The target is a carboxypeptidase regulatory-like domain-containing protein from Botrimarina, or possibly one domain of it. Its site consists mostly of loops that mix leucines and prolines with charged and polar side chains. The binder is a nanobody, and numbering runs sequentially along each chain.

Target sequence: MLKKVALAAGALLVSVGAGCNQGPFNADVKGTVTLDGKPVPPGVVIFSAAGGGRNSSRGRIESDGKYFLVTRHNRGIDAGDYRVAVQVYEKGDPPGPGERAPANLPPLVPEKYLSVDTSGLEYTVEPGSNTIDIAMTSDGGN

Starting nanobody: QVQLQESGGGLVQPGGSLRLSCAASGTTSSIYAMGWYRQAPGKERELVASIYSSGNANYAESVEGRFTISRDNVKNTLYLQMNSLKPEDTAMYYCRDRVSGSWGQGTQVTVSS

Backbone model:
């Protein structure tokens, strides 16, 4: 008679909702964006796959510096390695009647962070929930 | 709410120097970036110099080597040392907290030609 007892402890039905099962992606990313330890104003975070994939994921930075990632209109991202850019610009004054909005607004972060190719910001996204805080500095950016 | 007050403008001869000051008060705890801007008659307001809380500074090409931006984080005061002034530096100069977008009221700099 073959031994069959190992099942009793392993029959744990984990039917708790797998949050990633509600979207097309297997990971979720949220976090806070800072420069010199202070939250940045509203802007955009861009995650680009390090392996040359076509998809990028974006997060709107809220007024408290918090963000979460969205890919093609759905919250979430695939697990993998990413290069990251942070795009935060000055807020223009509202134009007066008959005036144009200001153009070429200066960045509020060092220029290297504006492109995934120059930022030096790299993160690994694991399956499931990730908290990824993006900490930038202004004292060594060149 | 950040309040900004500039001072130190005036009339100076070409080649002269001025030092502008900007006192920041109010809710200054989240300020990491400040700048000096200027607006000459008939022109758009332009960024002249910027500085991060770290002390790292950037300058417009037209003023690099002549102007020096600095800040005192204890006093929450921003400075602009302007040397070798030219008539084309004539403008209203504004201090700005670049994070909140708050402006000062400006101080006039006139370089007589």
């Amino acid at each position: 008679m073959l031994k069959k007892v190992a099942l009793a402890a392993g029959a744990l039905l984990v039917s708790v909702g797998a949050g990633c099962n509600q979207g097309p992606f297997n990971a979720d990313v949220k976090g806070t964006v800072t420069l010199d330890g202070k939250p940045v104003p509203p802007g955009v975070v861009i995650f680009s796959a390090a392996g040359g994939g076509r998809n990028s994921s974006r997060g709107r930075i809220e007024s408290d510096g918090k963000y979460f990632l969205v890919t093609r209109h759905n919250r979430g991202i695939d697990a993998g390695d990413y290069r990251v850019a942070v795009q935060v610009y000055e807020k223009g004054d509202p134009p007066g009647p008959g005036e144009r909005a200001p153009a070429n607004l200066p960045p509020l972060v060092p220029e290297k962070y504006l492109s995934v190719d120059t930022s030096g910001l790299e993160y690994t996204v694991e399956p499931g929930s990730n908290t990824i805080d993006i900490a930038m500095t202004s004292d060594g950016g060149n | 709410q950040v309040q900004l007050q500039e001072s130190g403008g005036g009339l100076v001869q070409p080649g002269g120097s001025l030092r502008l000051s900007c006192a920041a008060s109010g809710t200054t705890s989240s300020i990491y970036a400040m700048g000096w801007y200027r607006q000459a008659p008939g022109k758009e307001r332009e960024l002249v110099a910027s500085i991060y809380s770290s002390g790292n500074a950037n300058y417009a090409e037209s003023v690099e080597g002549r102007f020096t931006i600095s800040r005192d984080n204890v006093k929450n005061t921003l400075y602009l040392q302007m040397n070798s002034l030219k008539p084309e530096d004539t403008a209203m100069y504004y201090c700005r907290d670049r994070v909140s977008g708050s402006w000062g009221q400006g101080t006039q700099v006139t370089v007589s030609s």

At the start, the binder's Tyr32 (CDR1) and Tyr52 (CDR2) lie against target Leu35 and Leu108, while its Arg96 and Arg98 (CDR3) form salt bridges with target Glu90. Each trial alters the current lead, meaning the best design so far. Nothing here is measured: the structures are computed, and each outcome reflects how a predictive model rates the interface.

## Trial 1: V99A

Problem: What does shortening a CDR3 side chain with V99A do?

Solution: It is predicted to impair binding. Binder Val99 rests against target Pro41, and with alanine the nanobody cannot be placed reliably. A lone methyl group probably covers the proline ring less well.

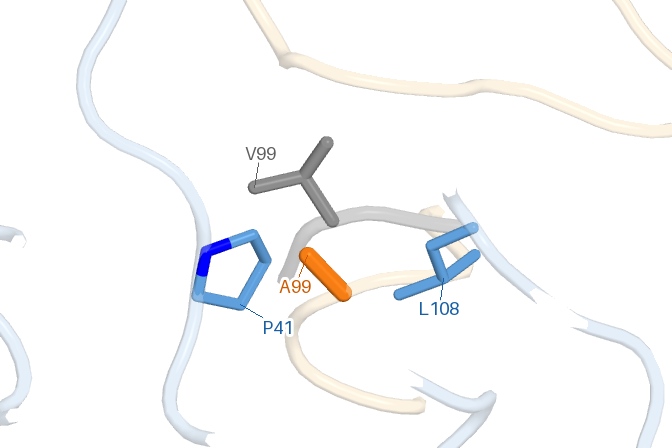
V99A beside target Pro41 and Leu108, with the old side chain gray, the new one orange and target residues blue. Only one of the repeated predictions is pictured each time, with dashes for its possible hydrogen bonds; the text goes by what most predictions agree on, which may be fewer bonds.

## Trial 2: S54F

Problem: How does S54F, in CDR2, fare?

Solution: It scores far below the current lead. Binder Ser54 only grazes target Asp36 and Ser138, and the variant has no dependable binding geometry. A large nonpolar ring is probably a poor match for these polar neighbors.

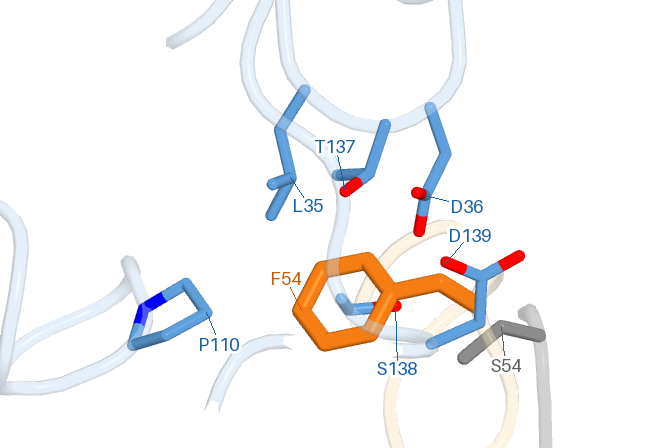
S54F laid onto the earlier design's pose, near target Asp36, Ser138 and Asp139.

## Trial 3: Y52F

Problem: What follows when Y52F removes a hydroxyl from CDR2?

Solution: The variant is expected to be a weaker binder. Binder Tyr52 contacts target Leu35, Leu108 and Ser138, whereas the phenylalanine's placement is uncertain. Since the ring is retained, the hydroxyl appears to matter, although no hydrogen bond is seen here to explain why.

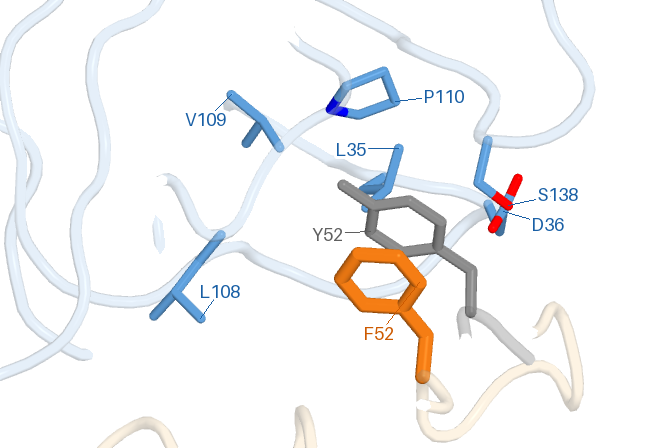
Y52F among target Leu35, Leu108 and Ser138.

## Trial 4: R96K

Problem: R96K exchanges one positive side chain for another in CDR3. What is the effect?

Solution: It is predicted to improve binding, and the variant becomes the current lead. Like arginine, binder Lys96 forms a salt bridge with target Glu90 and a hydrogen bond to the backbone of target Lys91. The gains lie elsewhere: binder Ser53 now meets target Lys38, and binder Arg98 hydrogen-bonds to target Lys91, backbone to backbone. The slimmer lysine may let the loops settle while preserving the charge pair.

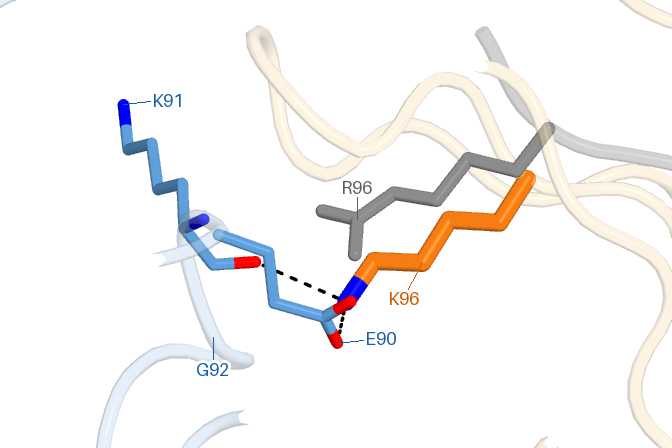
R96K beside target Glu90, Lys91 and Gly92.

## Trial 5: Y52F+K96R+V99A

Problem: How does Y52F+K96R+V99A compare with the current lead?

Solution: It underperforms in silico, with no clear binding arrangement. The substitutions alter binder Tyr52, now against target Leu35, Val109 and Ser138, restore the original arginine, and trim the side chain facing target Pro41. Each is the less favored option in an earlier trial, but their shares here cannot be separated.

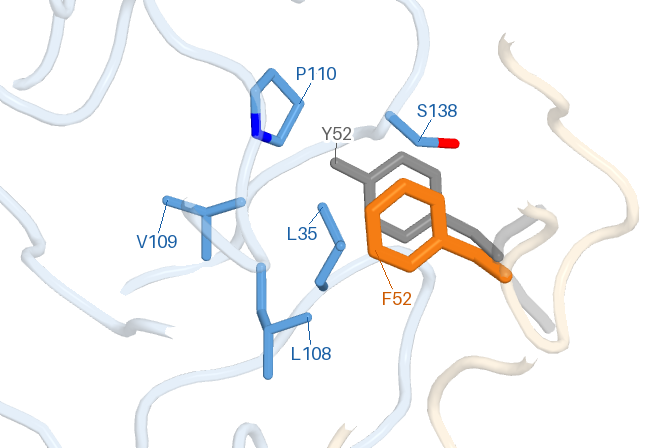
Y52F near target Leu35, Val109 and Ser138.

## Trial 6: R98G

Problem: What happens when R98G removes a CDR3 side chain?

Solution: A much weaker binder is expected. Binder Arg98 pairs with target Glu90, lies along target Leu108, and hydrogen-bonds to the target backbone at Lys91 and Pro107. The glycine variant has no reliable placement, plausibly because it lacks both charge and reach and makes the loop more flexible.

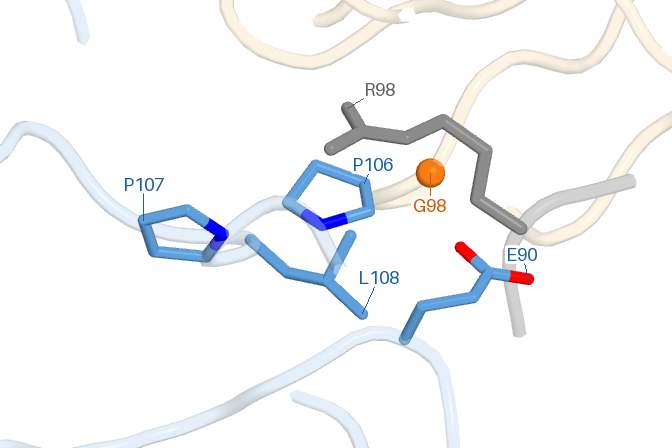
R98G facing target Glu90, Pro107 and Leu108.

## Trial 7: Y52F+K96R+R98Y

Problem: Where does Y52F+K96R+R98Y, spanning CDR2 and CDR3, stand?

Solution: It scores far below the current lead, and its contacts are uncertain. Tyrosine offers bulk at binder position 98 but cannot reproduce the salt bridge to target Glu90. That loss may contribute, as may either accompanying substitution.

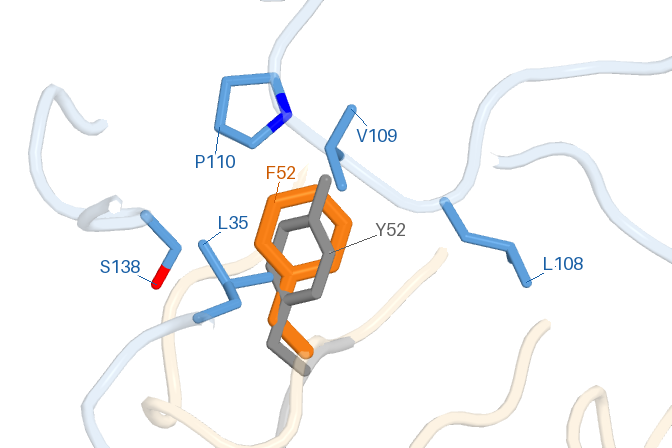
Y52F, with the variant overlaid on the earlier design's pose, near target Leu35, Val109 and Ser138.

## Trial 8: Y52F

Problem: How does Y52F alone behave now that the binder carries Lys96?

Solution: It is predicted to impair binding severely. The tyrosine's fit against target Leu35, Val109 and Ser138 gives way to an unresolved interface. The hydroxyl thus seems useful with either arginine or lysine at binder position 96.

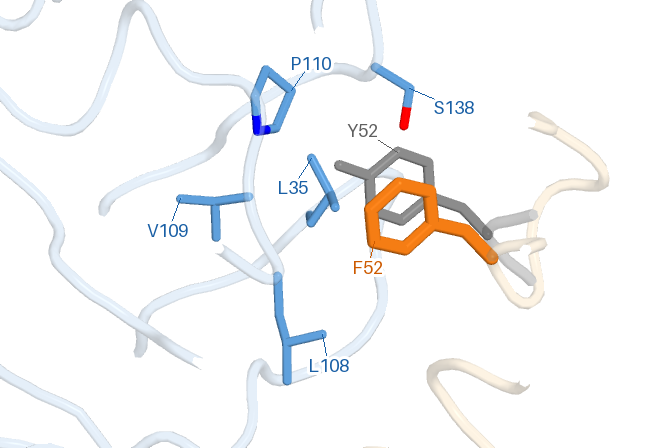
Y52F alongside target Leu35, Leu108, Val109 and Ser138.

## Trial 9: A57H

Problem: What does A57H, in CDR2, bring?

Solution: It underperforms in silico by a wide margin. Binder Ala57 has no consistent contact with the target, and the variant cannot be positioned with confidence, so contacts do not explain the result. Histidine might disturb the shape of CDR2.

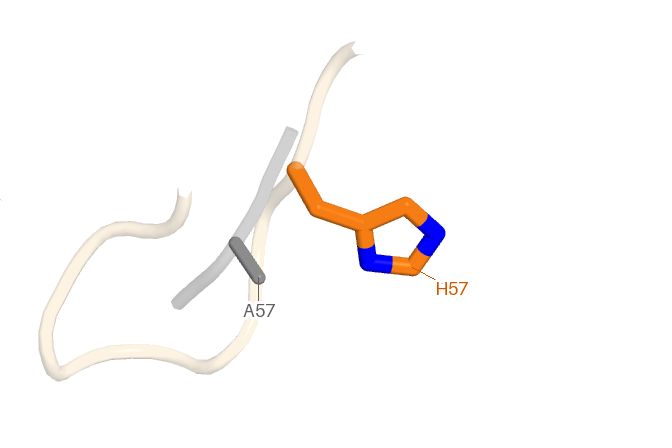
A57H, with no target residue close enough to be drawn.

## Trial 10: N56G

Problem: How does CDR2 respond to N56G?

Solution: The variant scores below the current lead. Binder Asn56 touches and hydrogen-bonds to target Ser138, while glycine makes no lasting contact. Binder Ser53 also loses touch with target Lys38, suggesting that the side chain at 56 helps hold the loop against the target.

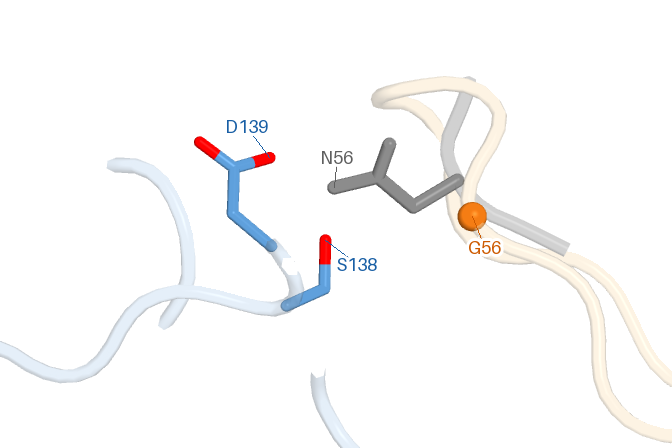
N56G next to target Ser138 and Asp139.

## Trial 11: S54P

Problem: What comes of placing proline in CDR2 through S54P?

Solution: The design is expected to be a far weaker binder. In the current lead, binder Ser54 hydrogen-bonds to target Asp36 and Ser138. Proline has neither a hydroxyl nor a backbone NH to donate, and it restricts the backbone, any of which could explain the variant's uncertain placement.

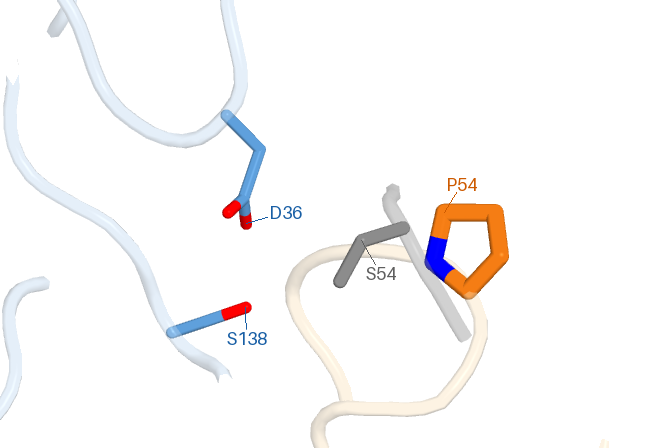
S54P superimposed on the earlier design's pose, beside target Asp36 and Ser138.

## Trial 12: R98N

Problem: R98N puts a polar amide in CDR3. How does it do?

Solution: It scores far below the current lead and yields no trustworthy arrangement. Asparagine can form hydrogen bonds, but it is neutral and probably too short to replace arginine against target Glu90, Pro107 and Leu108.

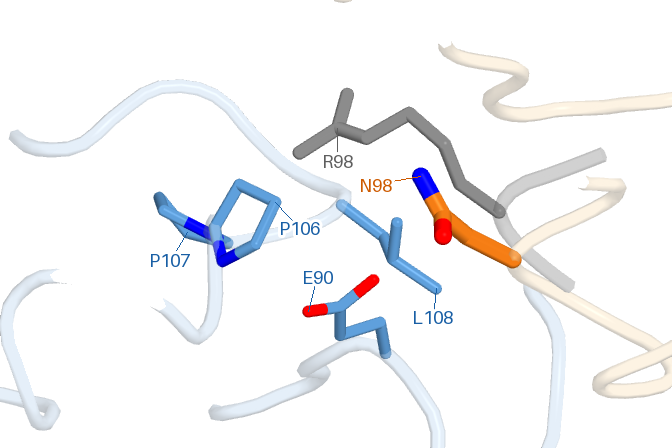
R98N opposite target Glu90, Pro107 and Leu108.

## Trial 13: S54H+N56Q+Y59L

Problem: What is the result of remodelling CDR2 with S54H+N56Q+Y59L?

Solution: The combination is predicted to impair binding greatly, and the new contacts are unclear. Larger side chains at binder positions 54 and 56 may upset the hydrogen bonding around target Asp36 and Ser138. Binder Tyr59 has no regular target contact, so any effect there is likely indirect. No single cause is isolated.

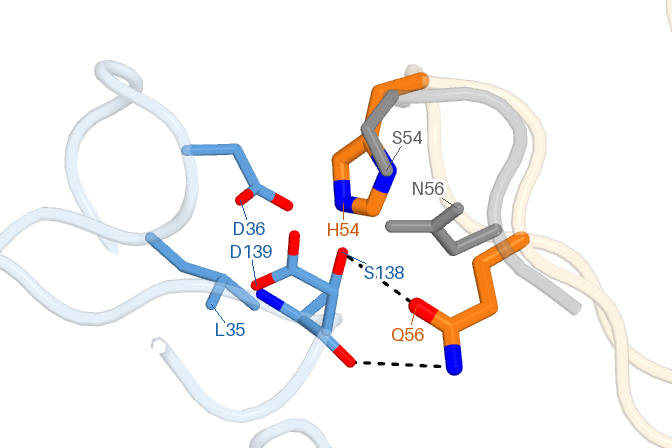
N56Q and S54H near target Asp36, Ser138 and Asp139.

## Trial 14: N56L+K96D+V99I

Problem: How does N56L+K96D+V99I, in CDR2 and CDR3, perform?

Solution: It underperforms heavily in silico, leaving the interface undefined. Leucine cannot supply asparagine's side-chain hydrogen bonding at target Ser138, aspartate brings a negative charge toward target Glu90, and isoleucine adds bulk by target Pro41. Charge repulsion is a plausible contributor, though it is not tested alone.

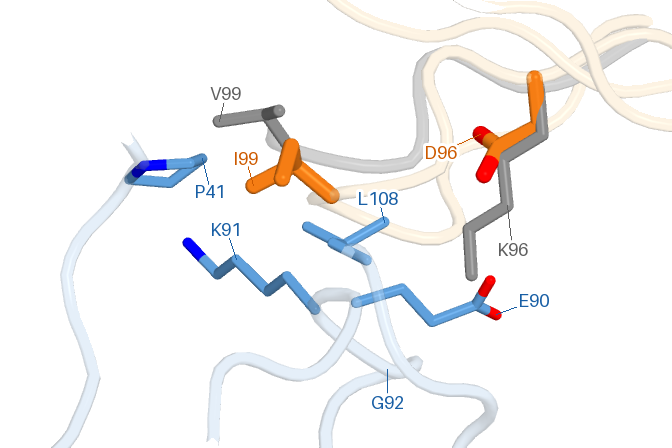
V99I and K96D laid onto the earlier design's pose, near target Pro41, Glu90 and Lys91.

## Trial 15: R98F

Problem: What does an aromatic ring do in CDR3, as in R98F?

Solution: It is expected to make a much weaker binder, and its position on the target is uncertain. Phenylalanine could in principle cover target Leu108, but it cannot form a salt bridge with target Glu90. Together with glycine and asparagine, it suggests that this position needs arginine's combination of length and charge.

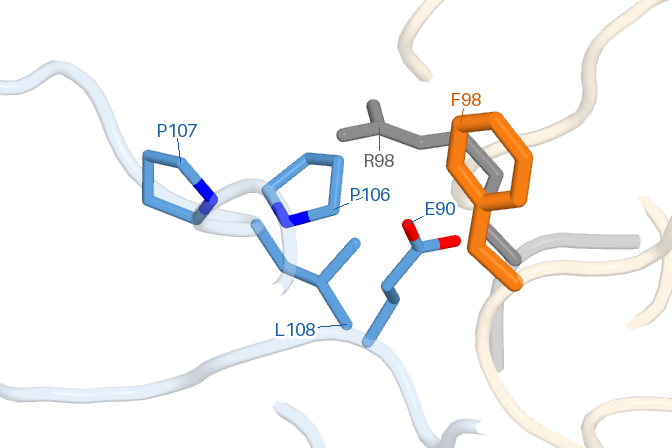
R98F beside target Glu90, Pro107 and Leu108.

## Trial 16: Y32I+Y52I+Y59A

Problem: Y32I+Y52I+Y59A replaces tyrosines in CDR1 and CDR2 with aliphatic residues. What follows?

Solution: The variant scores far below the current lead and lacks a reliable fit. Binder Tyr32 sits against target Leu35, Val40 and Pro41 and hydrogen-bonds to the backbone of target Leu108, while binder Tyr52 also covers target Leu35. Isoleucine is hydrophobic but has no flat ring or hydroxyl. Those losses probably matter, although Y59A may contribute too.

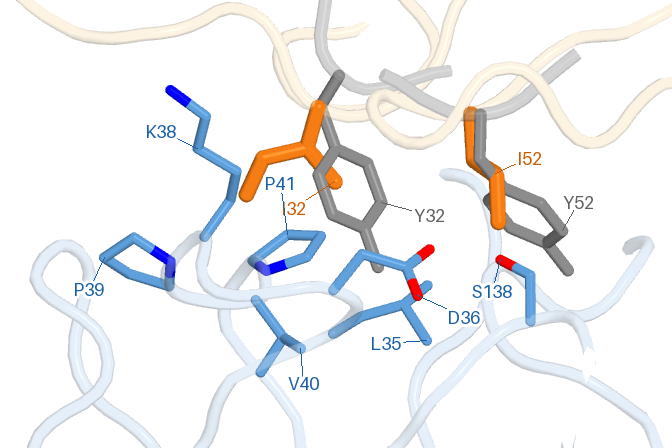
Y32I and Y52I around target Leu35, Val40, Pro41 and Ser138.

## Trial 17: S30D+A33L+N56T

Problem: How does S30D+A33L+N56T, in CDR1 and CDR2, fare?

Solution: It is predicted to improve binding greatly, and the variant becomes the current lead. Binder Leu33 rests against target Leu108, which alanine only brushes. Binder Thr56 keeps the hydrogen bond to target Ser138 and also reaches target Asp139. Binder Asp30 lightly touches target Lys38, a possible charge attraction where serine has no steady contact.

Elsewhere, binder Tyr52 gains a hydrogen bond to the backbone of target Leu108. Hydrogen bonds are lost from binder framework Tyr37 to target Glu90, and from binder Lys96 and Arg98 to target Lys91. Better packing may outweigh these losses, but the credit belongs to the substitutions as a set.

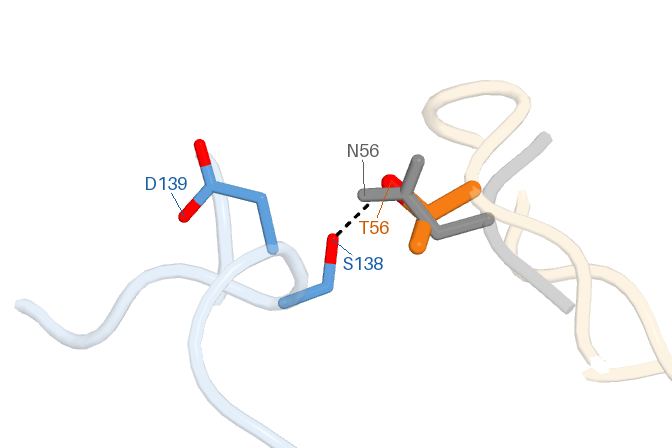
N56T beside target Ser138 and Asp139.

## Trial 18: V99G

Problem: What does V99G, in CDR3, do to the current lead?

Solution: The variant underperforms sharply in silico. Binder Val99 leans on target Pro41, whereas glycine only skims target Pro41 and Leu108. As with alanine, the likely cost is lost nonpolar contact, perhaps compounded by a looser loop.

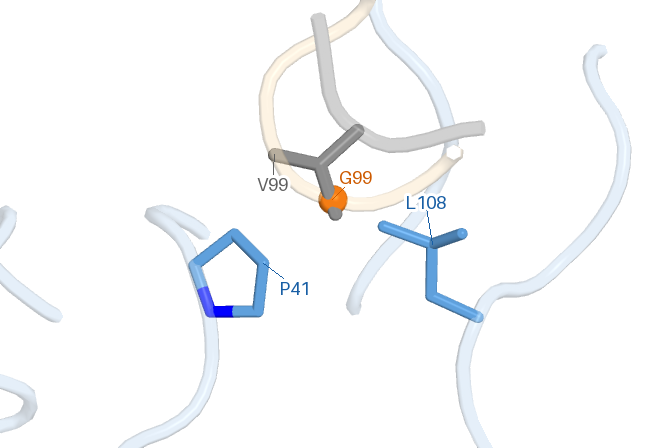
V99G near target Pro41 and Leu108.

## What this target wants

The overall best design comes from trial 17 and carries S30D+A33L+N56T+R96K. It is expected to be a much stronger binder than the starting nanobody, although its modelled interface is only moderately confident.

Final nanobody: QVQLQESGGGLVQPGGSLRLSCAASGTTSDIYLMGWYRQAPGKERELVASIYSSGTANYAESVEGRFTISRDNVKNTLYLQMNSLKPEDTAMYYCKDRVSGSWGQGTQVTVSS

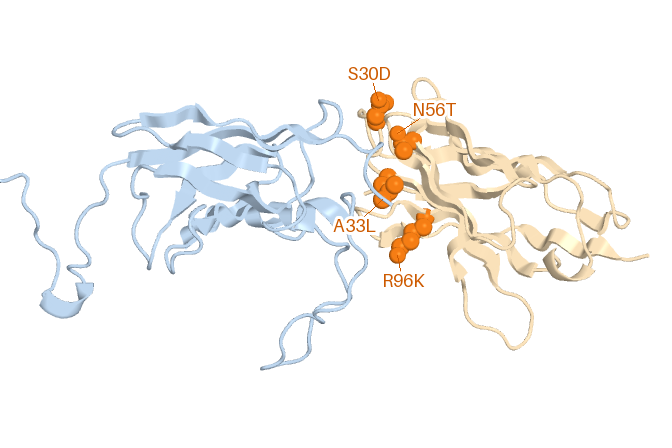
The whole final complex, with the target pale blue, the binder pale orange and side chains that differ from the start as orange spheres.

Around target Leu35, Pro41 and Leu108, the predictions favor nonpolar cover combined with backbone hydrogen bonding. Binder Tyr32 and Tyr52 supply both, with Leu33 and Val99 adding aliphatic contact. Along target Asp36, Ser138 and Asp139, they favor compact hydrogen-bonding side chains, here binder Ser54 and Thr56. Opposite target Glu90, they favor positive charge, specifically lysine at binder position 96 and arginine at 98. Binder Asp30, Leu33 and Thr56 are supported only as a group, and Tyr32 is never changed alone.

In the binder, the predictions argue against removing the Tyr52 hydroxyl, putting phenylalanine or proline at 54, glycine at 56 or histidine at 57, neutralizing Arg98, and shrinking Val99.